# Nanobody variants against molybdopterin synthase sulfur carrier subunit

The target was the bacterial molybdopterin synthase sulfur carrier subunit.

Target sequence: MRVTVKLFATFRDGRFKVEEWDLPEESRLMDVLQPLNIKPKEVAICLVNGRNVNEQHVLKDGDTIALFPPVGGG

Starting nanobody, numbered sequentially along the chain: EVQLVESGGGLVQAGGSLRLSCAASGFTVSDHYMGWYRQAPGKQRVVVASIYSNGYTLYPDSVKGRFTISRDNAKNTVYLQMNSLKPEDTAVYYCAKGRGPSPSAAHWGQGTQVTVSS

Predicted starting complex, target first:
Amino acid sequence: MRVTVKLFATFRDGRFKVEEWDLPEESRLMDVLQPLNIKPKEVAICLVNGRNVNEQHVLKDGDTIALFPPVGGG
Amino acid sequence: EVQLVESGGGLVQAGGSLRLSCAASGFTVSDHYMGWYRQAPGKQRVVVASIYSNGYTLYPDSVKGRFTISRDNAKNTVYLQMNSLKPEDTAVYYCAKGRGPSPSAAHWGQGTQVTVSS
């Protein structure tokens, strides 16, 4: 399945703003974070198609994922 | 120049095993996303195994527990061990290289045919 990954603020540093990713069917949000070396606790806002989700959320073909770090950079 | 050469395909009976190899040149496999995809007749090409630069592996439920992706960094080669093969696994299998650590496939091999007879 194919998804769109959008990174914001400091998550973009050394990475990208937007990419399209090929994932196995029934991949979860954690399967996006792991390749990025981003821990769930480092994500302040995680949206799939504009709705808040957690790392256990099962993704679907065509989903858009948006990841935001905490404001003020901890 | 990036090259990916698949081998190890063939004809096997259901319940059998095959090991596919993807010899890579022009880049270091451990620095990139590497994946195995398959395309059955009349179907879209789909991911059946992923290995990321950090070593994380991922599989769809349809092959989980039967297929294992691995890499040998000294040989710059990626493998797909396929066990307990089913007729539904019949497809052309492709090795793919991602752009850096991302599973955004940038290069493909020529493919290797796997045929599983009942």
């Amino acid at each position: 399945m194919r998804v769109t990954v959008k990174l914001f603020a400091t998550f973009r540093d050394g990475r990208f703003k937007v990419e399209e990713w090929d994932l196995p069917e029934e991949s979860r949000l954690m399967d996006v974070l792991q390749p990025l070396n981003i821990k769930p606790k480092e994500v302040a806002i995680c949206l799939v198609n504009g709705r808040n989700v957690n790392e256990q959320h099962v993704l679907k073909d065509g989903d858009t994922i948006a990841l935001f770090p905490p404001v003020g950079g901890g | 120049e990036v090259q990916l050469v698949e081998s190890g395909g063939g004809l096997v009976q259901a319940g059998g095993s095959l090991r596919l190899s993807c010899a890579a040149s022009g880049f270091t496999v451990s620095d990139h996303y590497m994946g195995w995809y398959r395309q059955a007749p009349g179907k879209q090409r789909v991911v059946v195994a992923s290995i990321y630069s950090n070593g994380y592996t991922l599989y769809p439920d349809s092959v989980k527990g039967r297929f294992t992706i691995s890499r040998d960094n000294a040989k710059n080669t990626v493998y797909l061990q396929m066990n307990s093969l089913k007729p539904e696994d019949t497809a052309v299998y492709y090795c793919a290289k991602g752009r850096g650590p991302s599973p955004s496939a940038a290069h493909w091999g020529q493919g290797t045919q796997v045929t599983v007879s009942s």

All structures and binding effects described here were computed, and none was measured.

Step 1. The binder received Tyr56Ser in CDR2 and Pro103Trp in CDR3. Tyr56 had hydrogen-bonded to target Asp31 and rested on Gln34 and Pro35, while Pro103 lay against target Trp21. Predicted binding with these swaps worsened sharply, and both were dropped. Trp103 reached target Pro35 and Leu36, but Ser56 kept only Gln34, and binder Ser102 lost its contacts. Removing the tyrosine was a plausible cost, though neither swap was tested alone.

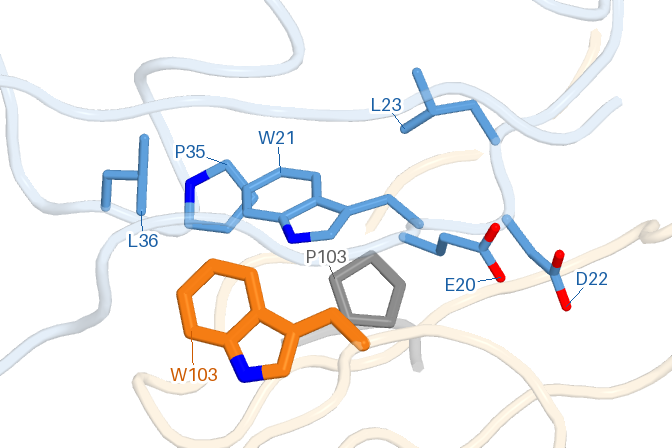
Pro103Trp near target Trp21, Pro35 and Leu36, with the old side chain gray, the new one orange and target residues blue. Each close-up shows one of several predicted models, with close polar atoms joined by dashes; the text goes by what most predictions agree on, which may be fewer bonds.

Step 2. Ser104Arg replaced a CDR3 serine that hydrogen-bonded to the backbone of target Glu20. Modeling suggested that the binder gained affinity, and this variant became the current lead. Arg104 formed a salt bridge with Glu20, and binder Ala105 gained a backbone hydrogen bond to target Asp22. A positive charge probably suited this acidic strand, despite the nearby target Arg2.

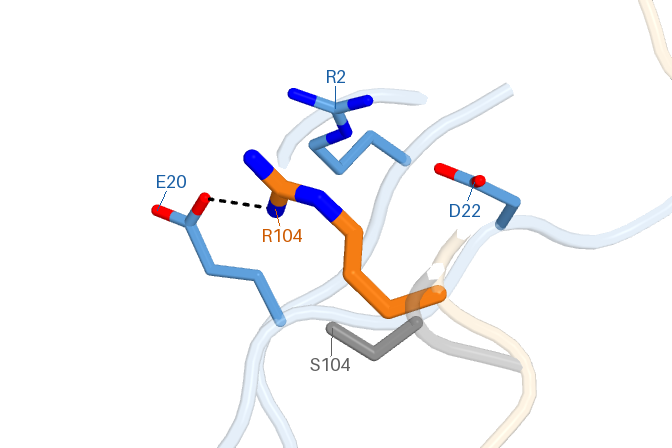
Ser104Arg with target Arg2, Glu20 and Asp22.

Step 3. Leu58Glu in CDR2 came with Ala105His in CDR3. Leu58 had rested against target Pro24 and Asp31, and Ala105 had bonded to target Asp22. The change was predicted to hurt binding badly and was discarded. No reliable bound structure emerged, so repulsion between Glu58 and Asp31 remained only a possible explanation.

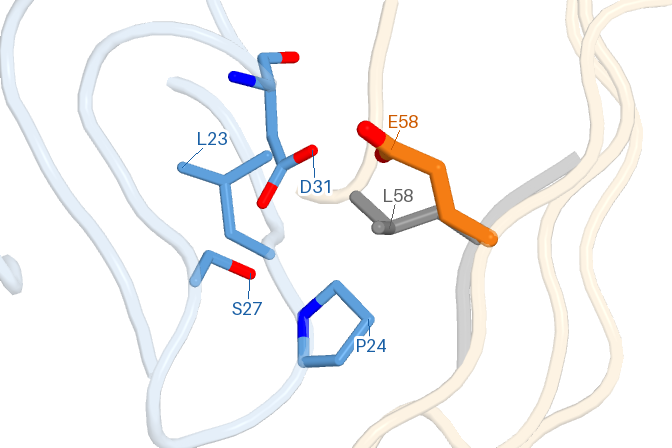
Leu58Glu overlaid on the earlier design's pose, near target Pro24 and Asp31.

Step 4. Ser50Asp and Asn54Glu both altered CDR2. Ser50 had grazed target Pro24, while Asn54 hydrogen-bonded to target Asn37 and the Gln34 backbone. The binder bearing these swaps was expected to stick far less well than the current lead, which was retained. The variant could not be placed with confidence. Glutamate's side chain cannot donate hydrogen bonds as asparagine's does, which may have contributed.

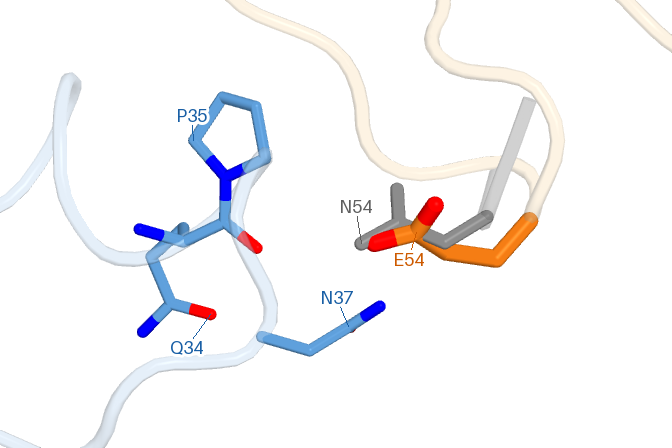
Asn54Glu overlaid on the earlier design's pose, near target Gln34, Pro35 and Asn37.

Step 5. Pro103Tyr was combined with Arg104Ser. Pro103 had touched target Trp21 and paired backbones with Asp22, and Arg104 had bridged to target Glu20. Predicted binding roughly held, and the current lead stayed. Tyr103 preserved the proline's contacts and added target Glu19, while Ser104 settled against Trp21 and Asp22. The new packing may have offset the missing salt bridge.

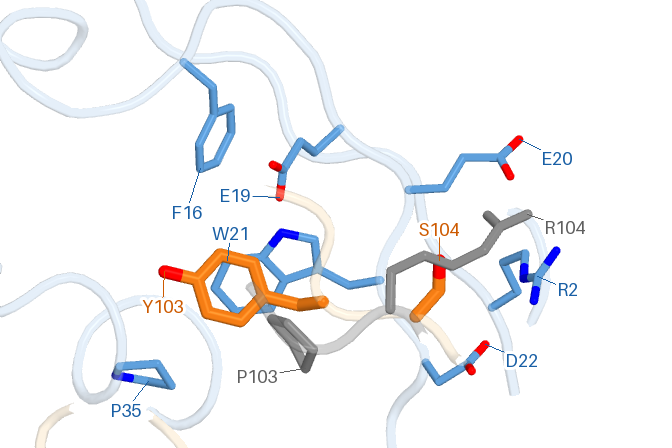
Pro103Tyr and Arg104Ser with target Glu19, Glu20, Trp21 and Asp22.

Step 6. Pro103Tyr alone replaced the proline beside target Trp21. Modeling suggested that the binder retained about the same affinity, and the swap was not adopted. Tyr103 kept the backbone bond to target Asp22 and reached Pro35, but binder Ser102 lost its hydrogen bond to target Glu19. Read with step 5, this implied that Arg104 offered little over serine when Tyr103 was its neighbor.

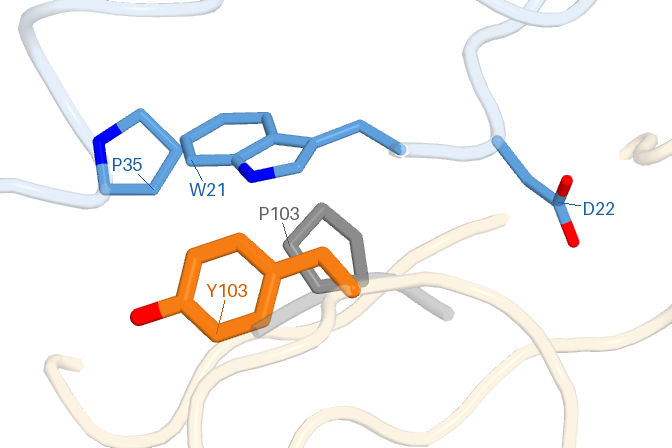
Pro103Tyr with target Trp21, Asp22 and Pro35.

Step 7. Leu58Met exchanged the leucine lying against target Pro24 and Asp31. The change hurt computed binding, so leucine stayed. Met58 touched the same residues, and the contacts did not explain the loss.

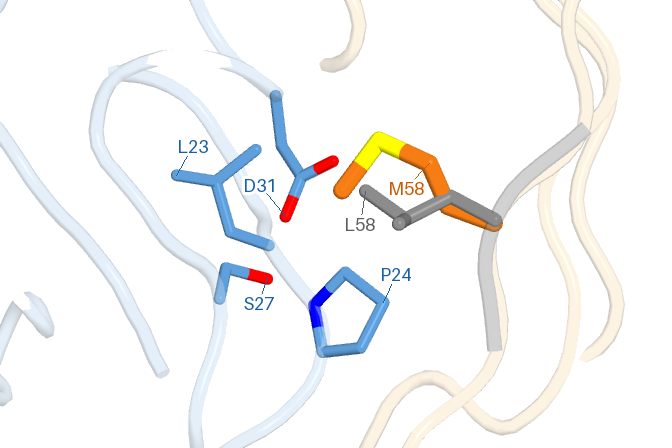
Leu58Met with target Leu23, Pro24, Ser27 and Asp31.

Step 8. Ser53Pro and Leu58Ala were made together in CDR2. Ser53 had no lasting contact with the target, whereas Leu58 met target Pro24 and Asp31. The binder bearing both was predicted to stick better than the current lead and replaced it. Pro53 stayed off the target, and Ala58 only brushed the leucine's former partners. Binder Tyr56 now packed against Asp31, binder Ser102 regained target Trp21, and binder Arg104 moved its salt bridge from target Glu20 to Glu19. Less bulk at 58 or a stiffer loop at 53 may have improved the fit.

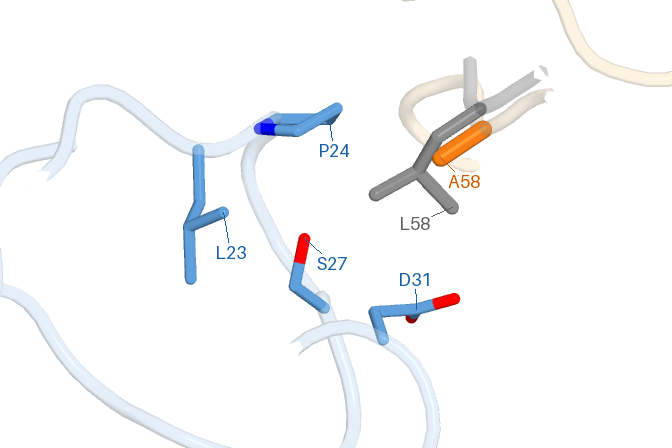
Leu58Ala with target Leu23, Pro24, Ser27 and Asp31.

Step 9. Ser102Gly and Arg104Ser changed CDR3 residues that both touched target Trp21 and engaged Glu19, by a hydrogen bond and a salt bridge respectively. Modeled binding with the pair worsened, and neither was kept. Gly102 hardly reached Trp21, and Ser104 bonded to the target Glu20 backbone. Letting go of Glu19 was the likely cost.

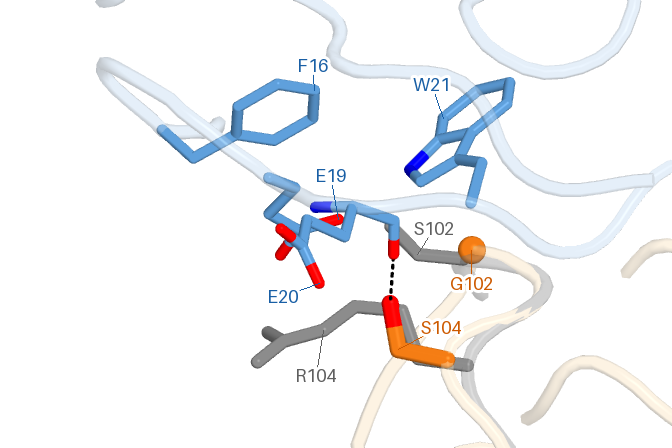
Ser102Gly and Arg104Ser with target Phe16, Glu19, Glu20 and Trp21.

Step 10. Pro103Tyr and Arg104Tyr replaced the proline on target Trp21 and the arginine paired with target Glu19. Modeling suggested that the binder lost affinity, so the current lead stood. Tyr103 preserved the proline's contacts, and Tyr104 spread across target Arg2, Glu20, Trp21 and Asp22, while binder Ser102 left Trp21. Broader packing apparently failed to make up for that loss and the salt bridge.

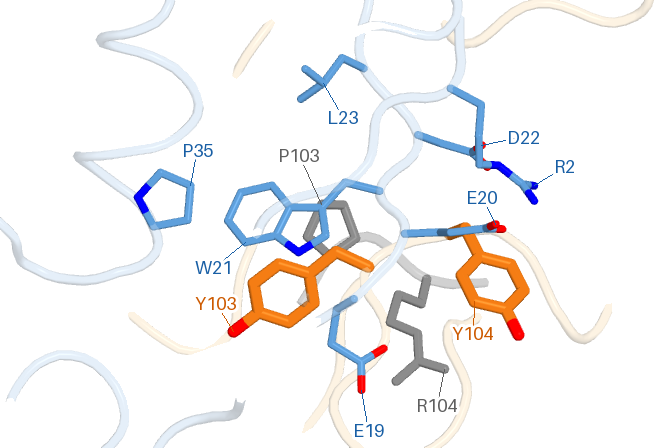
Pro103Tyr and Arg104Tyr with target Arg2, Glu19, Glu20, Trp21 and Asp22.

Step 11. Tyr56Thr was paired with Tyr59Arg in CDR2. Tyr56 had hydrogen-bonded to target Asp31 and covered Gln34 and Pro35, while Tyr59 skimmed target Pro24. The change was predicted to hurt binding severely and was set aside. The modeled complex was too uncertain to read. As in step 1, a short side chain at 56 probably could not span the target helix, although Arg59 may also have mattered.

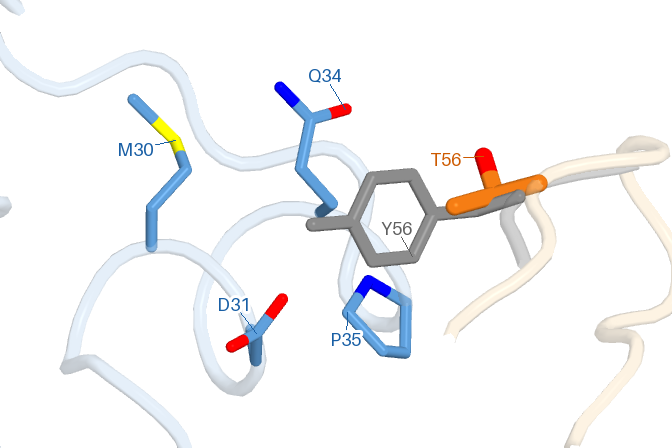
Tyr56Thr overlaid on the earlier design's pose, near target Asp31, Gln34 and Pro35.

Step 12. Ser102Tyr and Pro103Arg replaced neighbors that both rested on target Trp21, the serine also bonding to Glu19 and the proline's backbone to Asp22. The binder bearing them was expected to stick better than the current lead and took its place. Tyr102 nestled against target Phe16, Trp21, Pro35 and Leu36. Arg103 gave up the proline's contacts and lay against Glu19, while binder Arg104 bridged to target Glu20 again. Covering a hydrophobic patch with an aromatic ring was a likely benefit, but the swaps were not separated.

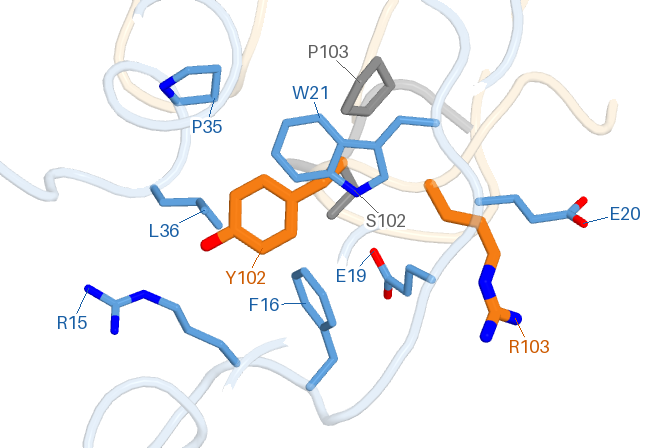
Ser102Tyr and Pro103Arg with target Phe16, Glu19, Trp21, Pro35 and Leu36.

Step 13. Ser50Ile and Asn54Ser altered the serine at the edge of target Pro24 and the asparagine bonded to target Gln34 and Asn37. Predicted binding with these swaps worsened, and they were dropped. Ile50 made firmer contact with Pro24, but Ser54 had no stable partner. Serine was probably too short to keep the asparagine's hydrogen bonds.

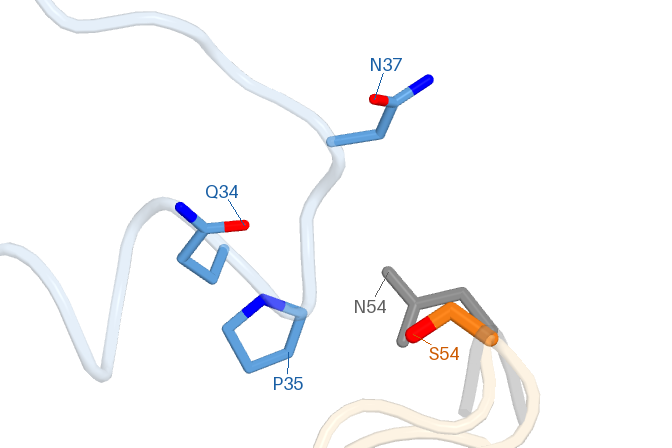
Asn54Ser with target Gln34, Pro35 and Asn37.

Step 14. Asn54Val came with Arg103Asn. Asn54 had bonded to target Gln34 and Asn37, and Arg103 had leaned on target Glu19. Modeling suggested a large loss of affinity, leaving the current lead in place. Both new residues only grazed the target, and binder Tyr102 lost target Trp21, Pro35 and Leu36. The damage therefore seemed to involve both CDR2 and CDR3.

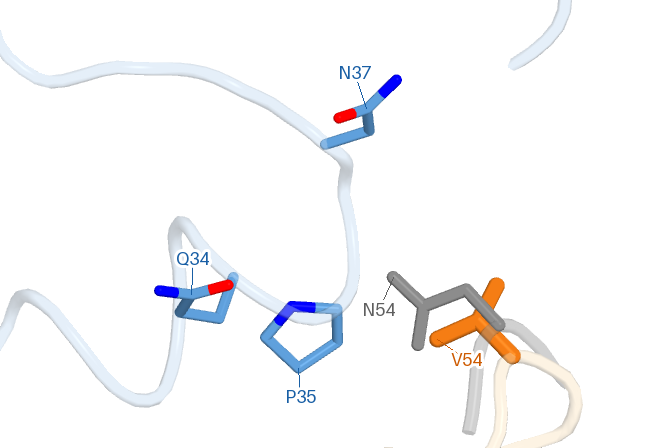
Asn54Val with target Gln34, Pro35 and Asn37.

Step 15. Arg104Ser and Ala105Arg moved the arginine one place along CDR3. Arg104 had held target Glu20 through a salt bridge and backbone pairing, and Ala105 had a backbone bond to target Asp22. The change was computed to hurt binding and was not kept. Ser104 hydrogen-bonded to target Arg2 and Asp22, while Arg105 formed a salt bridge with Asp22, close to the like charge of Arg2. These contacts apparently did not replace the hold on Glu20.

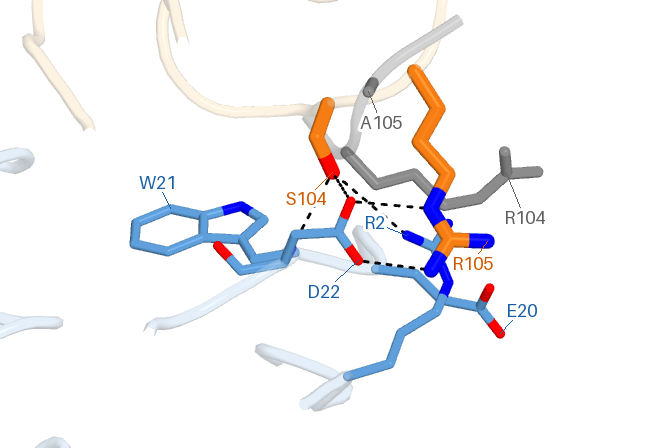
Arg104Ser and Ala105Arg with target Arg2, Glu20, Trp21 and Asp22.

Step 16. His32Tyr in CDR1 accompanied Tyr102Gly. His32 had no persistent target contact, whereas Tyr102 covered the hydrophobic patch around target Trp21. The binder bearing both was predicted to stick far less well than the current lead and was discarded. Tyr32 found no steady partner, Gly102 merely brushed target Glu19, and binder Arg104 lost its backbone pairing with target Glu20. Uncovering the patch was the most plausible cause.

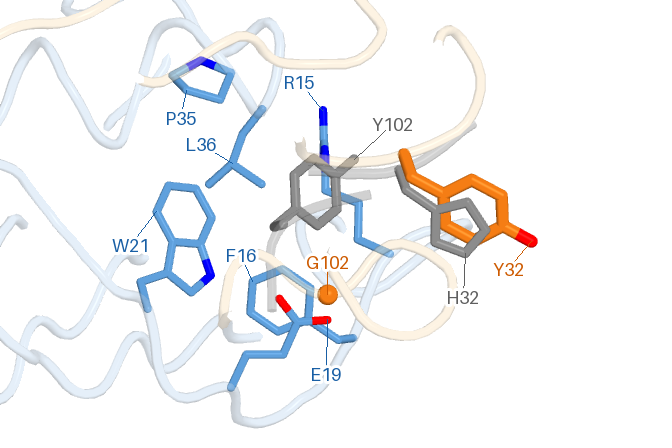
Tyr102Gly and His32Tyr with target Phe16, Glu19, Trp21, Pro35 and Leu36.

The best design overall came from step 12 and was predicted to bind far better than the start, with a confidently modeled interface. It carried Ser53Pro, Leu58Ala, Ser102Tyr, Pro103Arg and Ser104Arg.

Final sequence: EVQLVESGGGLVQAGGSLRLSCAASGFTVSDHYMGWYRQAPGKQRVVVASIYPNGYTAYPDSVKGRFTISRDNAKNTVYLQMNSLKPEDTAVYYCAKGRGPYRRAAHWGQGTQVTVSS

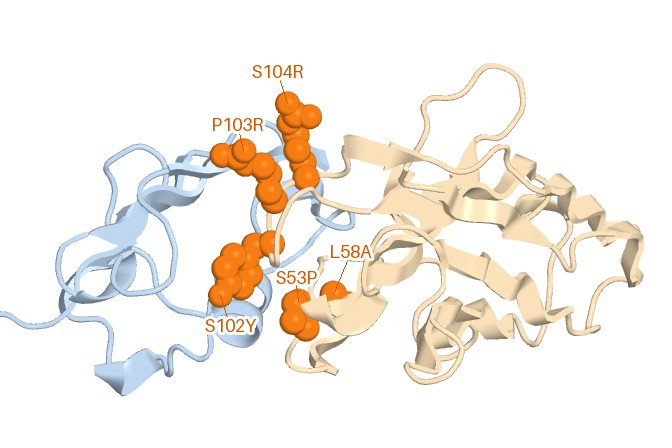
The whole final complex, with the target pale blue, the binder pale orange and side chains that differ from the start as orange spheres.

In CDR3, the predictions favored tyrosine at binder position 102, over target Phe16, Trp21, Pro35 and Leu36, followed by arginines at 103 and 104 beside the acidic Glu19 and Glu20. Only Arg104 showed a gain on its own, and its advantage depended on its neighbors. In CDR2, they favored Asn54 for hydrogen bonds to target Gln34 and Asn37, Tyr56 for a ring along the helix and a bond to Asp31, and a small Ala58 together with Pro53. Binder framework residues Tyr37, Val47 and Pro60 covered target Asp22 to Pro24, and binder Tyr52 met target Pro35, but none of these was varied.

The predictions disfavored methionine at 58. They also disfavored variants that shortened 54 or 56, put glycine at 102, added acidic residues to CDR2 or shifted the arginine from 104 to 105, although these warnings all rested on paired swaps.